The target was an endonuclease domain-containing protein from uncultured Selenomonas sp., possibly a single domain of it.

Target sequence: MRHFRATPYAKARSKELRRDMTASERHLWYDYLSKHTPRFHRQRPIGPYVADFFCPDATLIIELDGDVHGGEAQIQHDDQRTHYLENYGFRIIRFRSKDIFKNFEGICAEIENAIGDPTIKGKRY

Starting nanobody (VHH), numbered sequentially like the target: EVQLVESGGGLVQPGGSLRLSCAASGRTFGTFYMGWYRQAPGKGRELVAGIYVRTGRTGYADSVKGRFTISRDNAKNTLYLQMNSLRPEDTAVYYCAFLGFEDDDDDDDIVIYWGQGTLVTVSS

Structure prediction before any mutation:
């Protein structure tokens, strides 16, 4: 039996990232995802990585590209990260941080589409 | 401790059918995803089909859409994969996996439990 456990580094990093969220992360979280059903988690450790946002019921990871906070660490190595996570059934979609403010309604619509359609993975919007 | 046991693999001719079963015992965590994966010789393990537990929605790899059907029996804690119109390229060891939280706490680790695998050979 193989376990898929968060590393101690990822757990500590997760707590730090929750405390120091970027403006775009705060906007997406507090104005949409925190109120969502099915539920989202923020800054969720998954194995060696920390997902910006994660919906367990859809097995969906949302990442904001270009954020210094979320984009500097493991997210900038996105091909290896995407392959690793997709091999376990996670789906990853990515948005540019500046689009969170410029096209918020469009981003929320794409998230709803991805929750409802399990074939959507690996998209960058 | 959670254990997953696959069964139903074997040798079958092209165009044939098999039904795989995955029985879970000792399950103690909040499962949110159940899937079938396969690993062909010399290749990486790939997701074939999955069920999103809370919504009941299913997803399939393009290579198996229309031929394979994933389902579960809520009463027996069992996951199934019905494989129809089998092709030689479906030959692989098939694994089931349950993805979930280890405990019911909010900061639970996400864990995955794998079965031992069952061999499916599709050959003339």
């Amino acid at each position: 039996m193989r376990h898929f456990r968060a590393t101690p580094y990822a757990k500590a990093r997760s707590k730090e990232l929750r405390r120091d969220m970027t403006a775009s992360e705060r906007h997406l979280w507090y104005d949409y995802l925190s109120k969502h059903t099915p539920r989202f988690h923020r800054q969720r450790p998954i194995g060696p990585y920390v997902a910006d946002f994660f919906c367990p019921d859809a097995t969906l990871i949302i990442e904001l590209d270009g954020d210094v906070h979320g984009g500097e660490a493991q997210i900038q190595h996105d091909d290896q990260r995407t392959h690793y996570l997709e091999n376990y059934g996670f789906r990853i979609i990515r948005f540019r941080s500046k689009d969170i403010f410029k096209n918020f309604e469009g981003i929320c619509a794409e998230i709803e589409n991805a929750i409802g359609d399990p074939t959507i993975k690996g998209k960058r919007y | 401790e959670v254990q997953l046991v696959e069964s139903g693999g074997g040798l079958v001719q092209p165009g044939g059918s098999l039904r795989l079963s995955c029985a879970a015992s000792g399950r103690t965590f909040g499962t949110f995803y159940m899937g079938w994966y396969r690993q062909a010789p010399g290749k990486g393990r790939e997701l074939v089909a999955g069920i999103y537990v809370r919504t009941g929605r299913t997803g399939y790899a393009d290579s198996v859409k229309g031929r394979f059907t994933i389902s579960r029996d809520n009463a027996k804690n069992t996951l199934y994969l019905q494989m129809n119109s089998l092709r030689p390229e479906d030959t692989a060891v098939y694994y089931c996996a349950f993805l979930g939280f280890e405990d019911d706490d909010d900061d639970d680790d996400i864990v995955i439990y794998w079965g031992q695998g069952t061999l499916v050979t599709v050959s003339s």

All structures and binding effects were predicted computationally rather than measured.

## Candidate 1: D109W

D109W, in CDR3, was predicted to weaken binding. The aspartate had formed salt bridges with target R5 and K11, whereas tryptophan only packed against them. Binder D106 also lost its salt bridge to target R39, and its backbone hydrogen bond to target R44 passed to binder D107. A bulky ring probably suited this basic patch poorly and disturbed the loop.

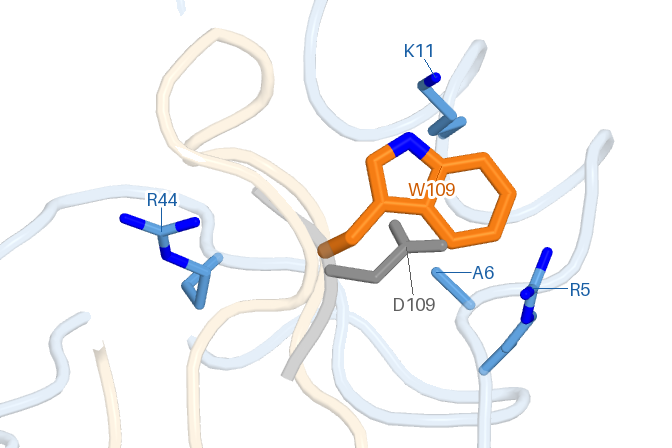
D109W near target R5, A6, K11 and R44, with the old side chain gray, the new one orange and target residues blue. Dashes in these pictures mark polar contacts in a single prediction; some don't hold up in repeat predictions, and the text doesn't count them.

## Candidate 2: F32Y

The CDR1 substitution F32Y was also predicted to weaken binding. Phenylalanine had rested against target F54, P56 and T59. The variant could not be placed with confidence, but the added hydroxyl may have lacked room or a polar partner there. The starting design remained the current lead.

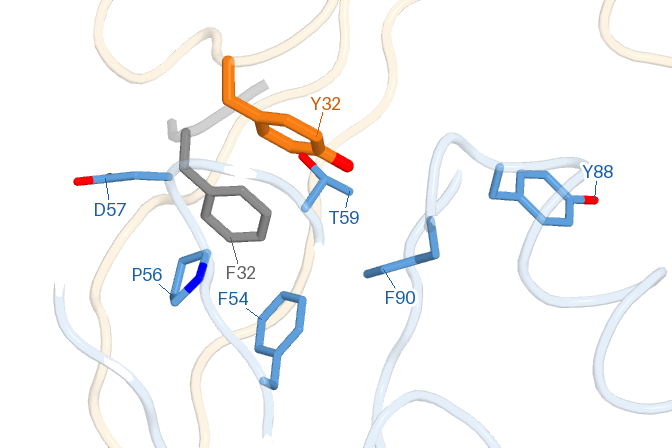
F32Y beside target F54, P56, D57, T59, Y88 and F90.

## Candidate 3: G59A and L99P

Together, G59A in CDR2 and L99P in CDR3 were predicted to weaken binding greatly. Binder G59 had only grazed target P118, while L99 had packed against target F90. No reliable complex emerged. Proline could have removed that packing and distorted the base of CDR3, although an effect of the alanine could not be excluded.

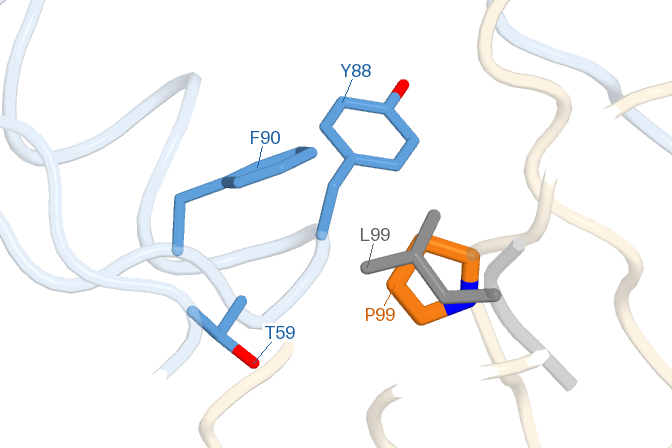
L99P near target T59, Y88 and F90.

## Candidate 4: Y33R and I112L

A large predicted weakening of binding followed Y33R in CDR1 combined with I112L in CDR3. Binder Y33 had lain against target G89, and I112 against target F4 and Y88. The new binding mode was uncertain. Either a charge replacing the ring or a reshaped aliphatic side chain might have disrupted this packing.

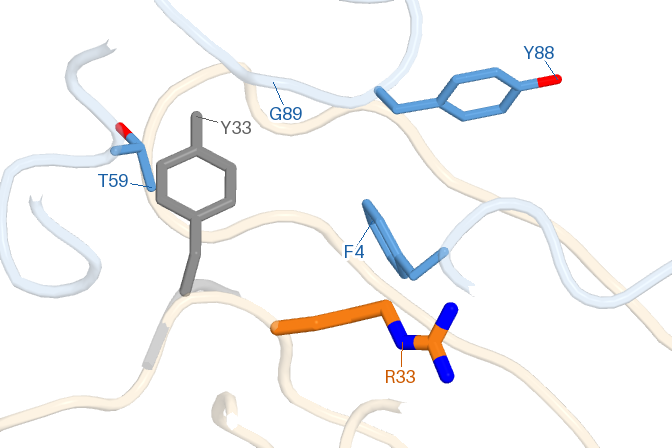
Y33R near target F4, T59, Y88 and G89.

## Candidate 5: F32S and R54S

Pairing F32S in CDR1 with R54S in CDR2 was predicted to weaken binding sharply. Binder F32 had covered target F54, P56 and T59, and binder R54 had formed a salt bridge with target D57. The complex could not be modelled confidently. Serine offers neither a large nonpolar surface nor a positive charge, so both losses plausibly contributed.

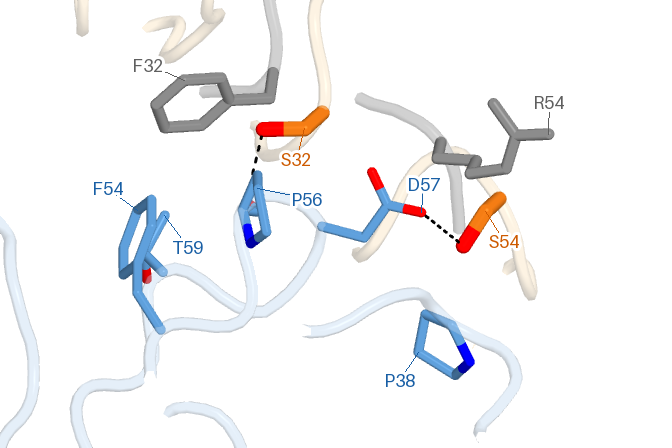
F32S and R54S with target P38, F54, P56, D57 and T59.

## Candidate 6: T58V and D109E

T58V in CDR2 and D109E in CDR3 left predicted binding essentially unchanged. Binder T58 had brushed target P118, and valine made no lasting contact. Glutamate preserved the salt bridges to target R5 and K11 and added packing on A6 and K11, while binder F101 lost contact with target R44. The longer acid appeared tolerable, but the pair was not retained.

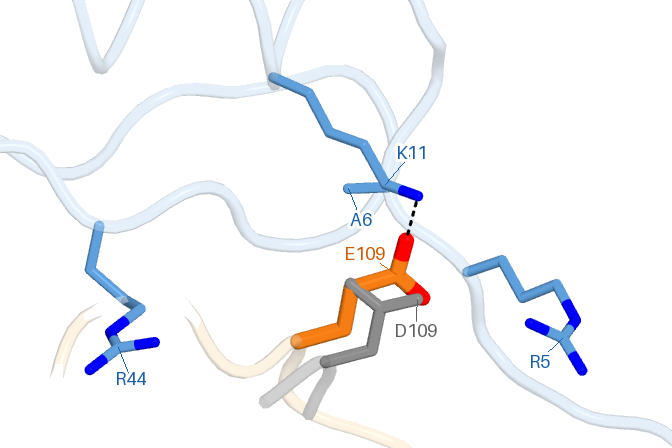
D109E near target R5, A6, K11 and R44.

## Candidate 7: F101Q and Y113N

The CDR3 substitutions F101Q and Y113N were predicted to have little net effect on binding. Binder F101 had packed on target H41, R44 and P56; glutamine kept the P56 contact and hydrogen-bonded to R44. Asparagine largely gave up the tyrosine's contact with target M1. Binder D104, D105 and D106 gained hydrogen bonds to target R39, R44 and H41, respectively, while binder E102 lost its salt bridge to target R5. These changes may have offset one another, and the current lead stood.

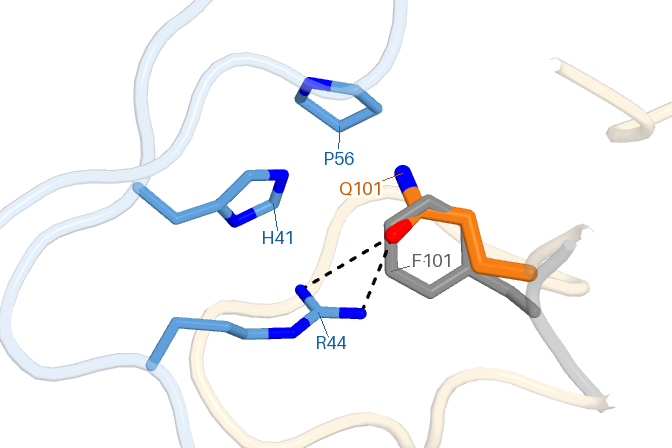
F101Q near target H41, R44 and P56.

## Candidate 8: Y33F and Y113F

Y33F in CDR1 together with Y113F in CDR3 was predicted to strengthen binding. Each substitution removed a hydroxyl and preserved the ring's contact, with target G89 and M1, respectively. The unchanged contacts did not explain the gain, and neither substitution could be credited alone. This candidate became the current lead.

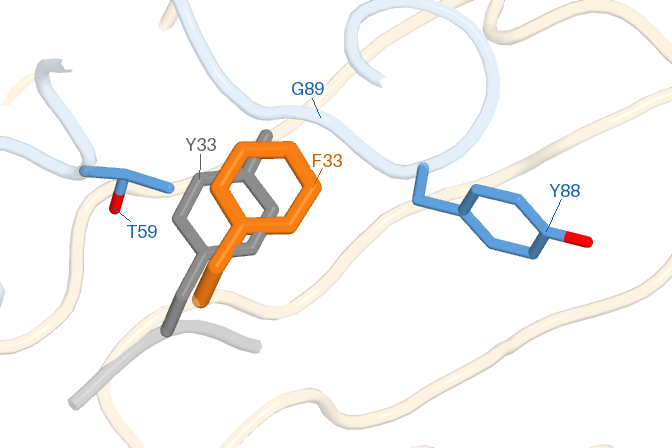
Y33F near target T59, Y88 and G89.

## Candidate 9: I110F

Introducing I110F into CDR3 was predicted to weaken binding. Like isoleucine, phenylalanine packed on target F4, R44, I46 and F54 and kept a backbone hydrogen bond with F4. However, binder F32, F101 and I112 lost their packing on target P56, H41 and F4, respectively. The larger ring probably displaced neighbouring contacts at a site that isoleucine already filled.

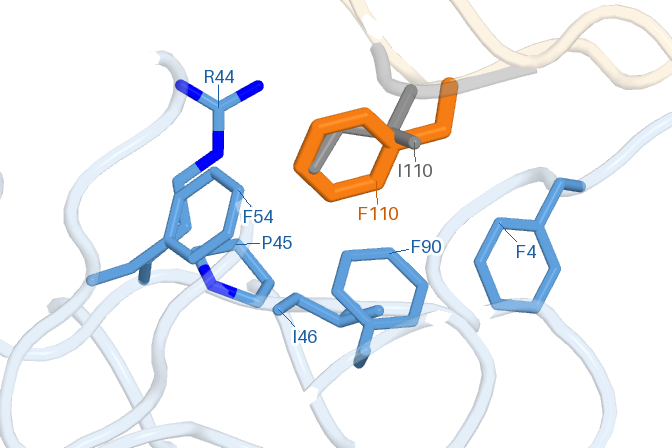
I110F among target F4, R44, P45, I46, F54 and F90.

## Candidate 10: D109N

Predicted binding was about the same with D109N in CDR3. In the current lead, aspartate packed against target R5 and formed a salt bridge with it. Asparagine instead hydrogen-bonded to target K11 and the backbone of A6, while binder E1 and F113 lost contact with target M1. A neutral polar group thus seemed able to stand in for the acid, unlike the bulky tryptophan. Aspartate was kept.

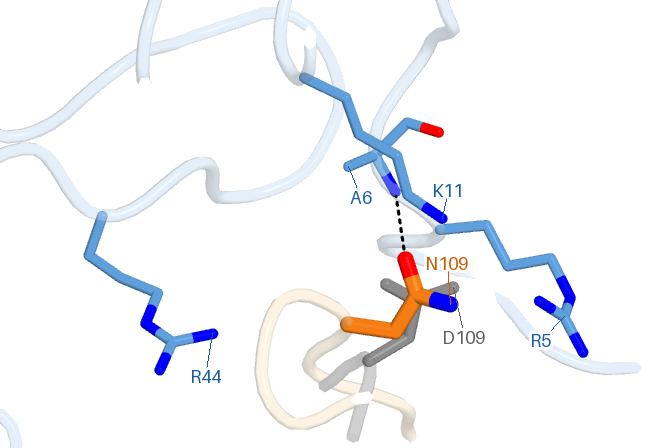
D109N beside target R5, A6, K11 and R44.

## Candidate 11: L99Y

L99Y, at the base of CDR3, was predicted to strengthen binding. Leucine had packed on target F4 and F90. Tyrosine packed on Y88 and F90 and added a hydrogen bond to the Y88 backbone, a combination that probably accounted for the gain. Among the accompanying shifts, binder F33 moved from target G89 to T59, binder Y52 gained a hydrogen bond to T59, and binder Y37 stopped packing on Y88. The substitution joined the current lead.

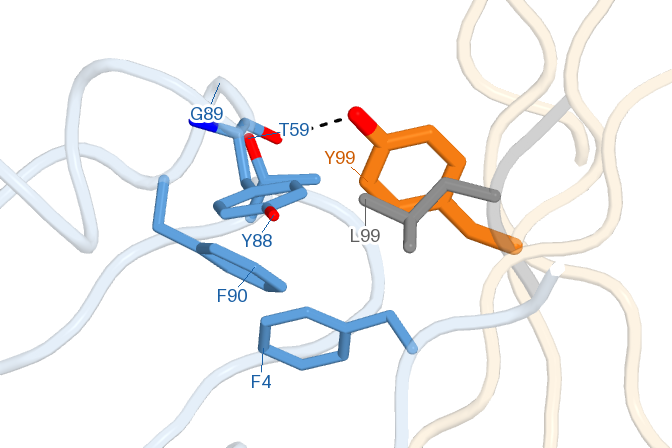
L99Y near target F4, T59, Y88, G89 and F90.

## Candidate 12: G30N

With G30N in CDR1, binding was predicted to strengthen again. Neither glycine nor asparagine contacted the target consistently. Binder Y52 gained a hydrogen bond to the backbone of target A58, while binder Y52, D109 and I110 lost packing on target P118, A6 and F90, respectively. These contacts gave no clear explanation, although replacing a flexible glycine may have steadied the loop. G30N was carried forward.

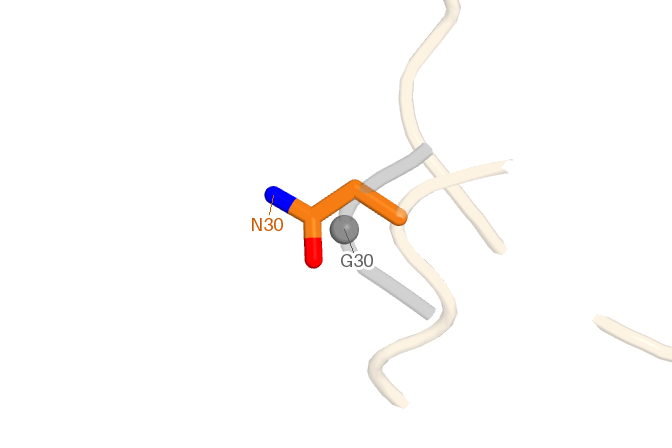
G30N, with no target residue close enough to be drawn.

## Candidate 13: I112Y

The CDR3 substitution I112Y was predicted to weaken binding substantially. Isoleucine had packed on target F4, Y88 and F90 and formed a backbone-to-backbone hydrogen bond with F4. Tyrosine retained only the F4 packing, suggesting that its ring did not fit this aromatic cluster. Binder F33, L47 and Y52 also lost packing on target T59, I120 and D57, respectively. Gains elsewhere, including a salt bridge from binder D106 to target R39, did not compensate.

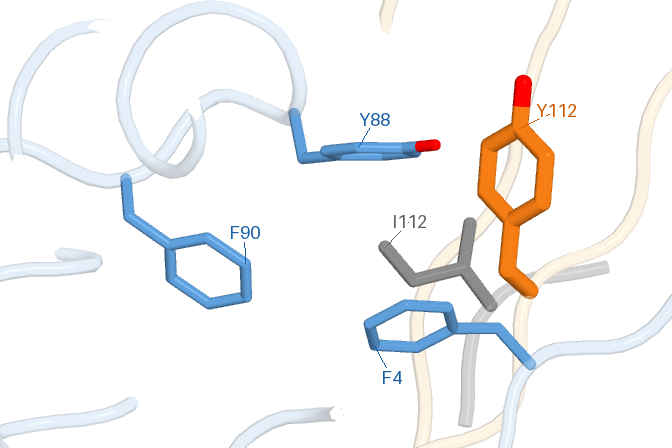
I112Y against target F4, Y88 and F90.

## Candidate 14: R57N

R57N, in CDR2, was likewise predicted to weaken binding greatly. Arginine had hydrogen-bonded to the backbone of target G116, which the shorter asparagine apparently could not reach. Binder L47 lost its packing on target I120, and binder Y52 its hydrogen bond to target A58. Despite a new salt bridge between binder D107 and target K15, the result suggested that arginine helped anchor this edge of the interface.

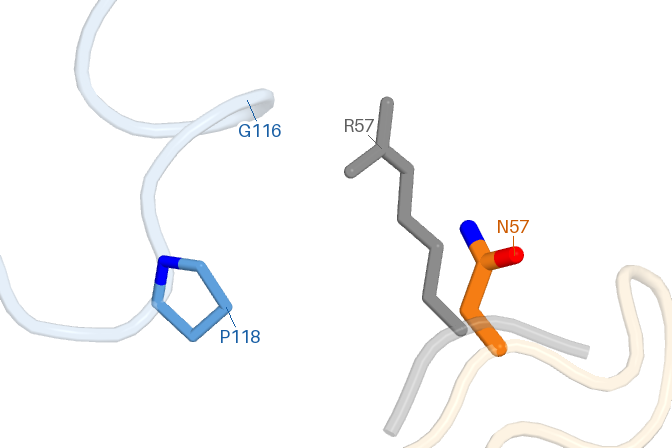
R57N near target G116 and P118.

## Candidate 15: I112L

On its own, I112L in CDR3 was predicted to weaken binding severely. Isoleucine had sat among target F4, Y88 and F90, but the leucine variant yielded no trustworthy complex. Because the residues are isomers, branching probably mattered: β-branched isoleucine may fit better and favor the extended backbone that pairs with F4. I112L might therefore have sufficed to impair candidate 4, leaving the effect of Y33R unresolved.

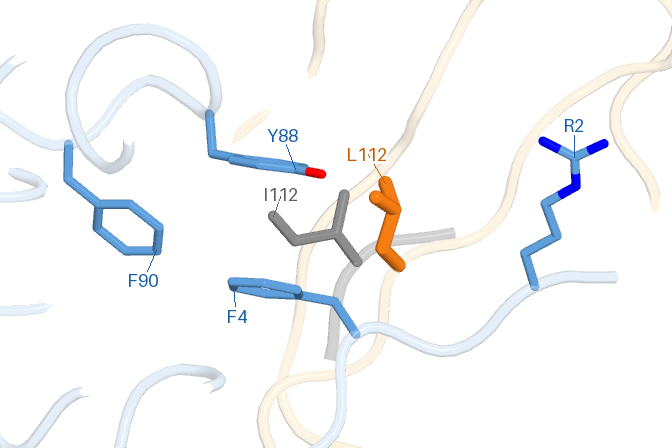
I112L near target R2, F4, Y88 and F90.

## Candidate 16: F113L

F113L, in CDR3, made no appreciable difference to predicted binding. Phenylalanine had no persistent target contact in the current lead, whereas leucine packed against target R2. Consistent with candidate 7, this position appeared peripheral and permissive. The substitution was not adopted.

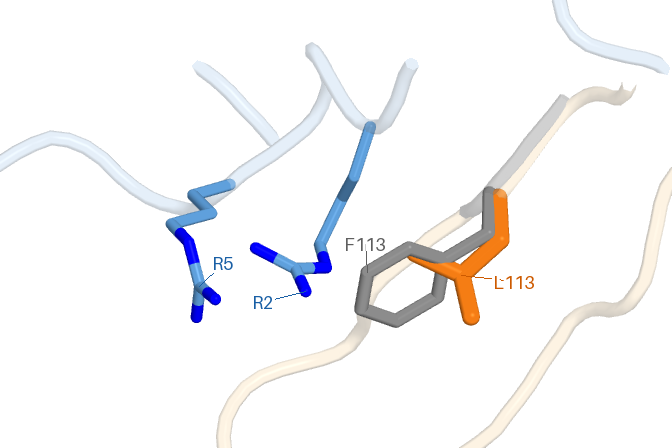
F113L beside target R2 and R5.

## Final design and interface preferences

Candidate 12 was the best design overall. It carried G30N, Y33F, L99Y and Y113F and was predicted to bind much more strongly than the starting nanobody, through a confidently modelled interface.

Final sequence: EVQLVESGGGLVQPGGSLRLSCAASGRTFNTFFMGWYRQAPGKGRELVAGIYVRTGRTGYADSVKGRFTISRDNAKNTLYLQMNSLRPEDTAVYYCAFYGFEDDDDDDDIVIFWGQGTLVTVSS

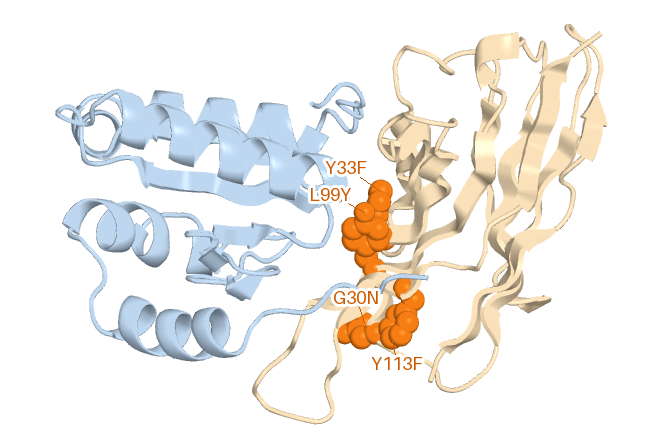
The final complex, with the target pale blue, the binder pale orange and side chains that differ from the start shown as orange spheres.

The predictions favored closely fitted nonpolar side chains at the core: isoleucine at binder position 112 against target F4, Y88 and F90, isoleucine at 110 against target R44, I46 and F54, and phenylalanine at 32 against target F54, P56 and T59. Tyrosine at 99 was preferred, probably because it combined packing on target F90 with a hydrogen bond to the Y88 backbone.

Around this core, the models favored arginine at binder position 57, reaching the target G116 backbone, and asparagine over glycine at 30. Binder R54 paired with target D57 and binder Y52 hydrogen-bonded to target A58 and T59, although neither was varied alone. Position 109, facing target R5 and K11, accepted an acid or a small amide. Phenylalanines at 33 and 113 were favored as a pair, though 113 also tolerated leucine.

The predictions argued against larger rings at binder positions 109, 110 and 112, shortening R57 to asparagine, and even the conservative F32Y and I112L. Proline at 99 and serine at 32 or 54 were also suspect, but only on the evidence of paired substitutions.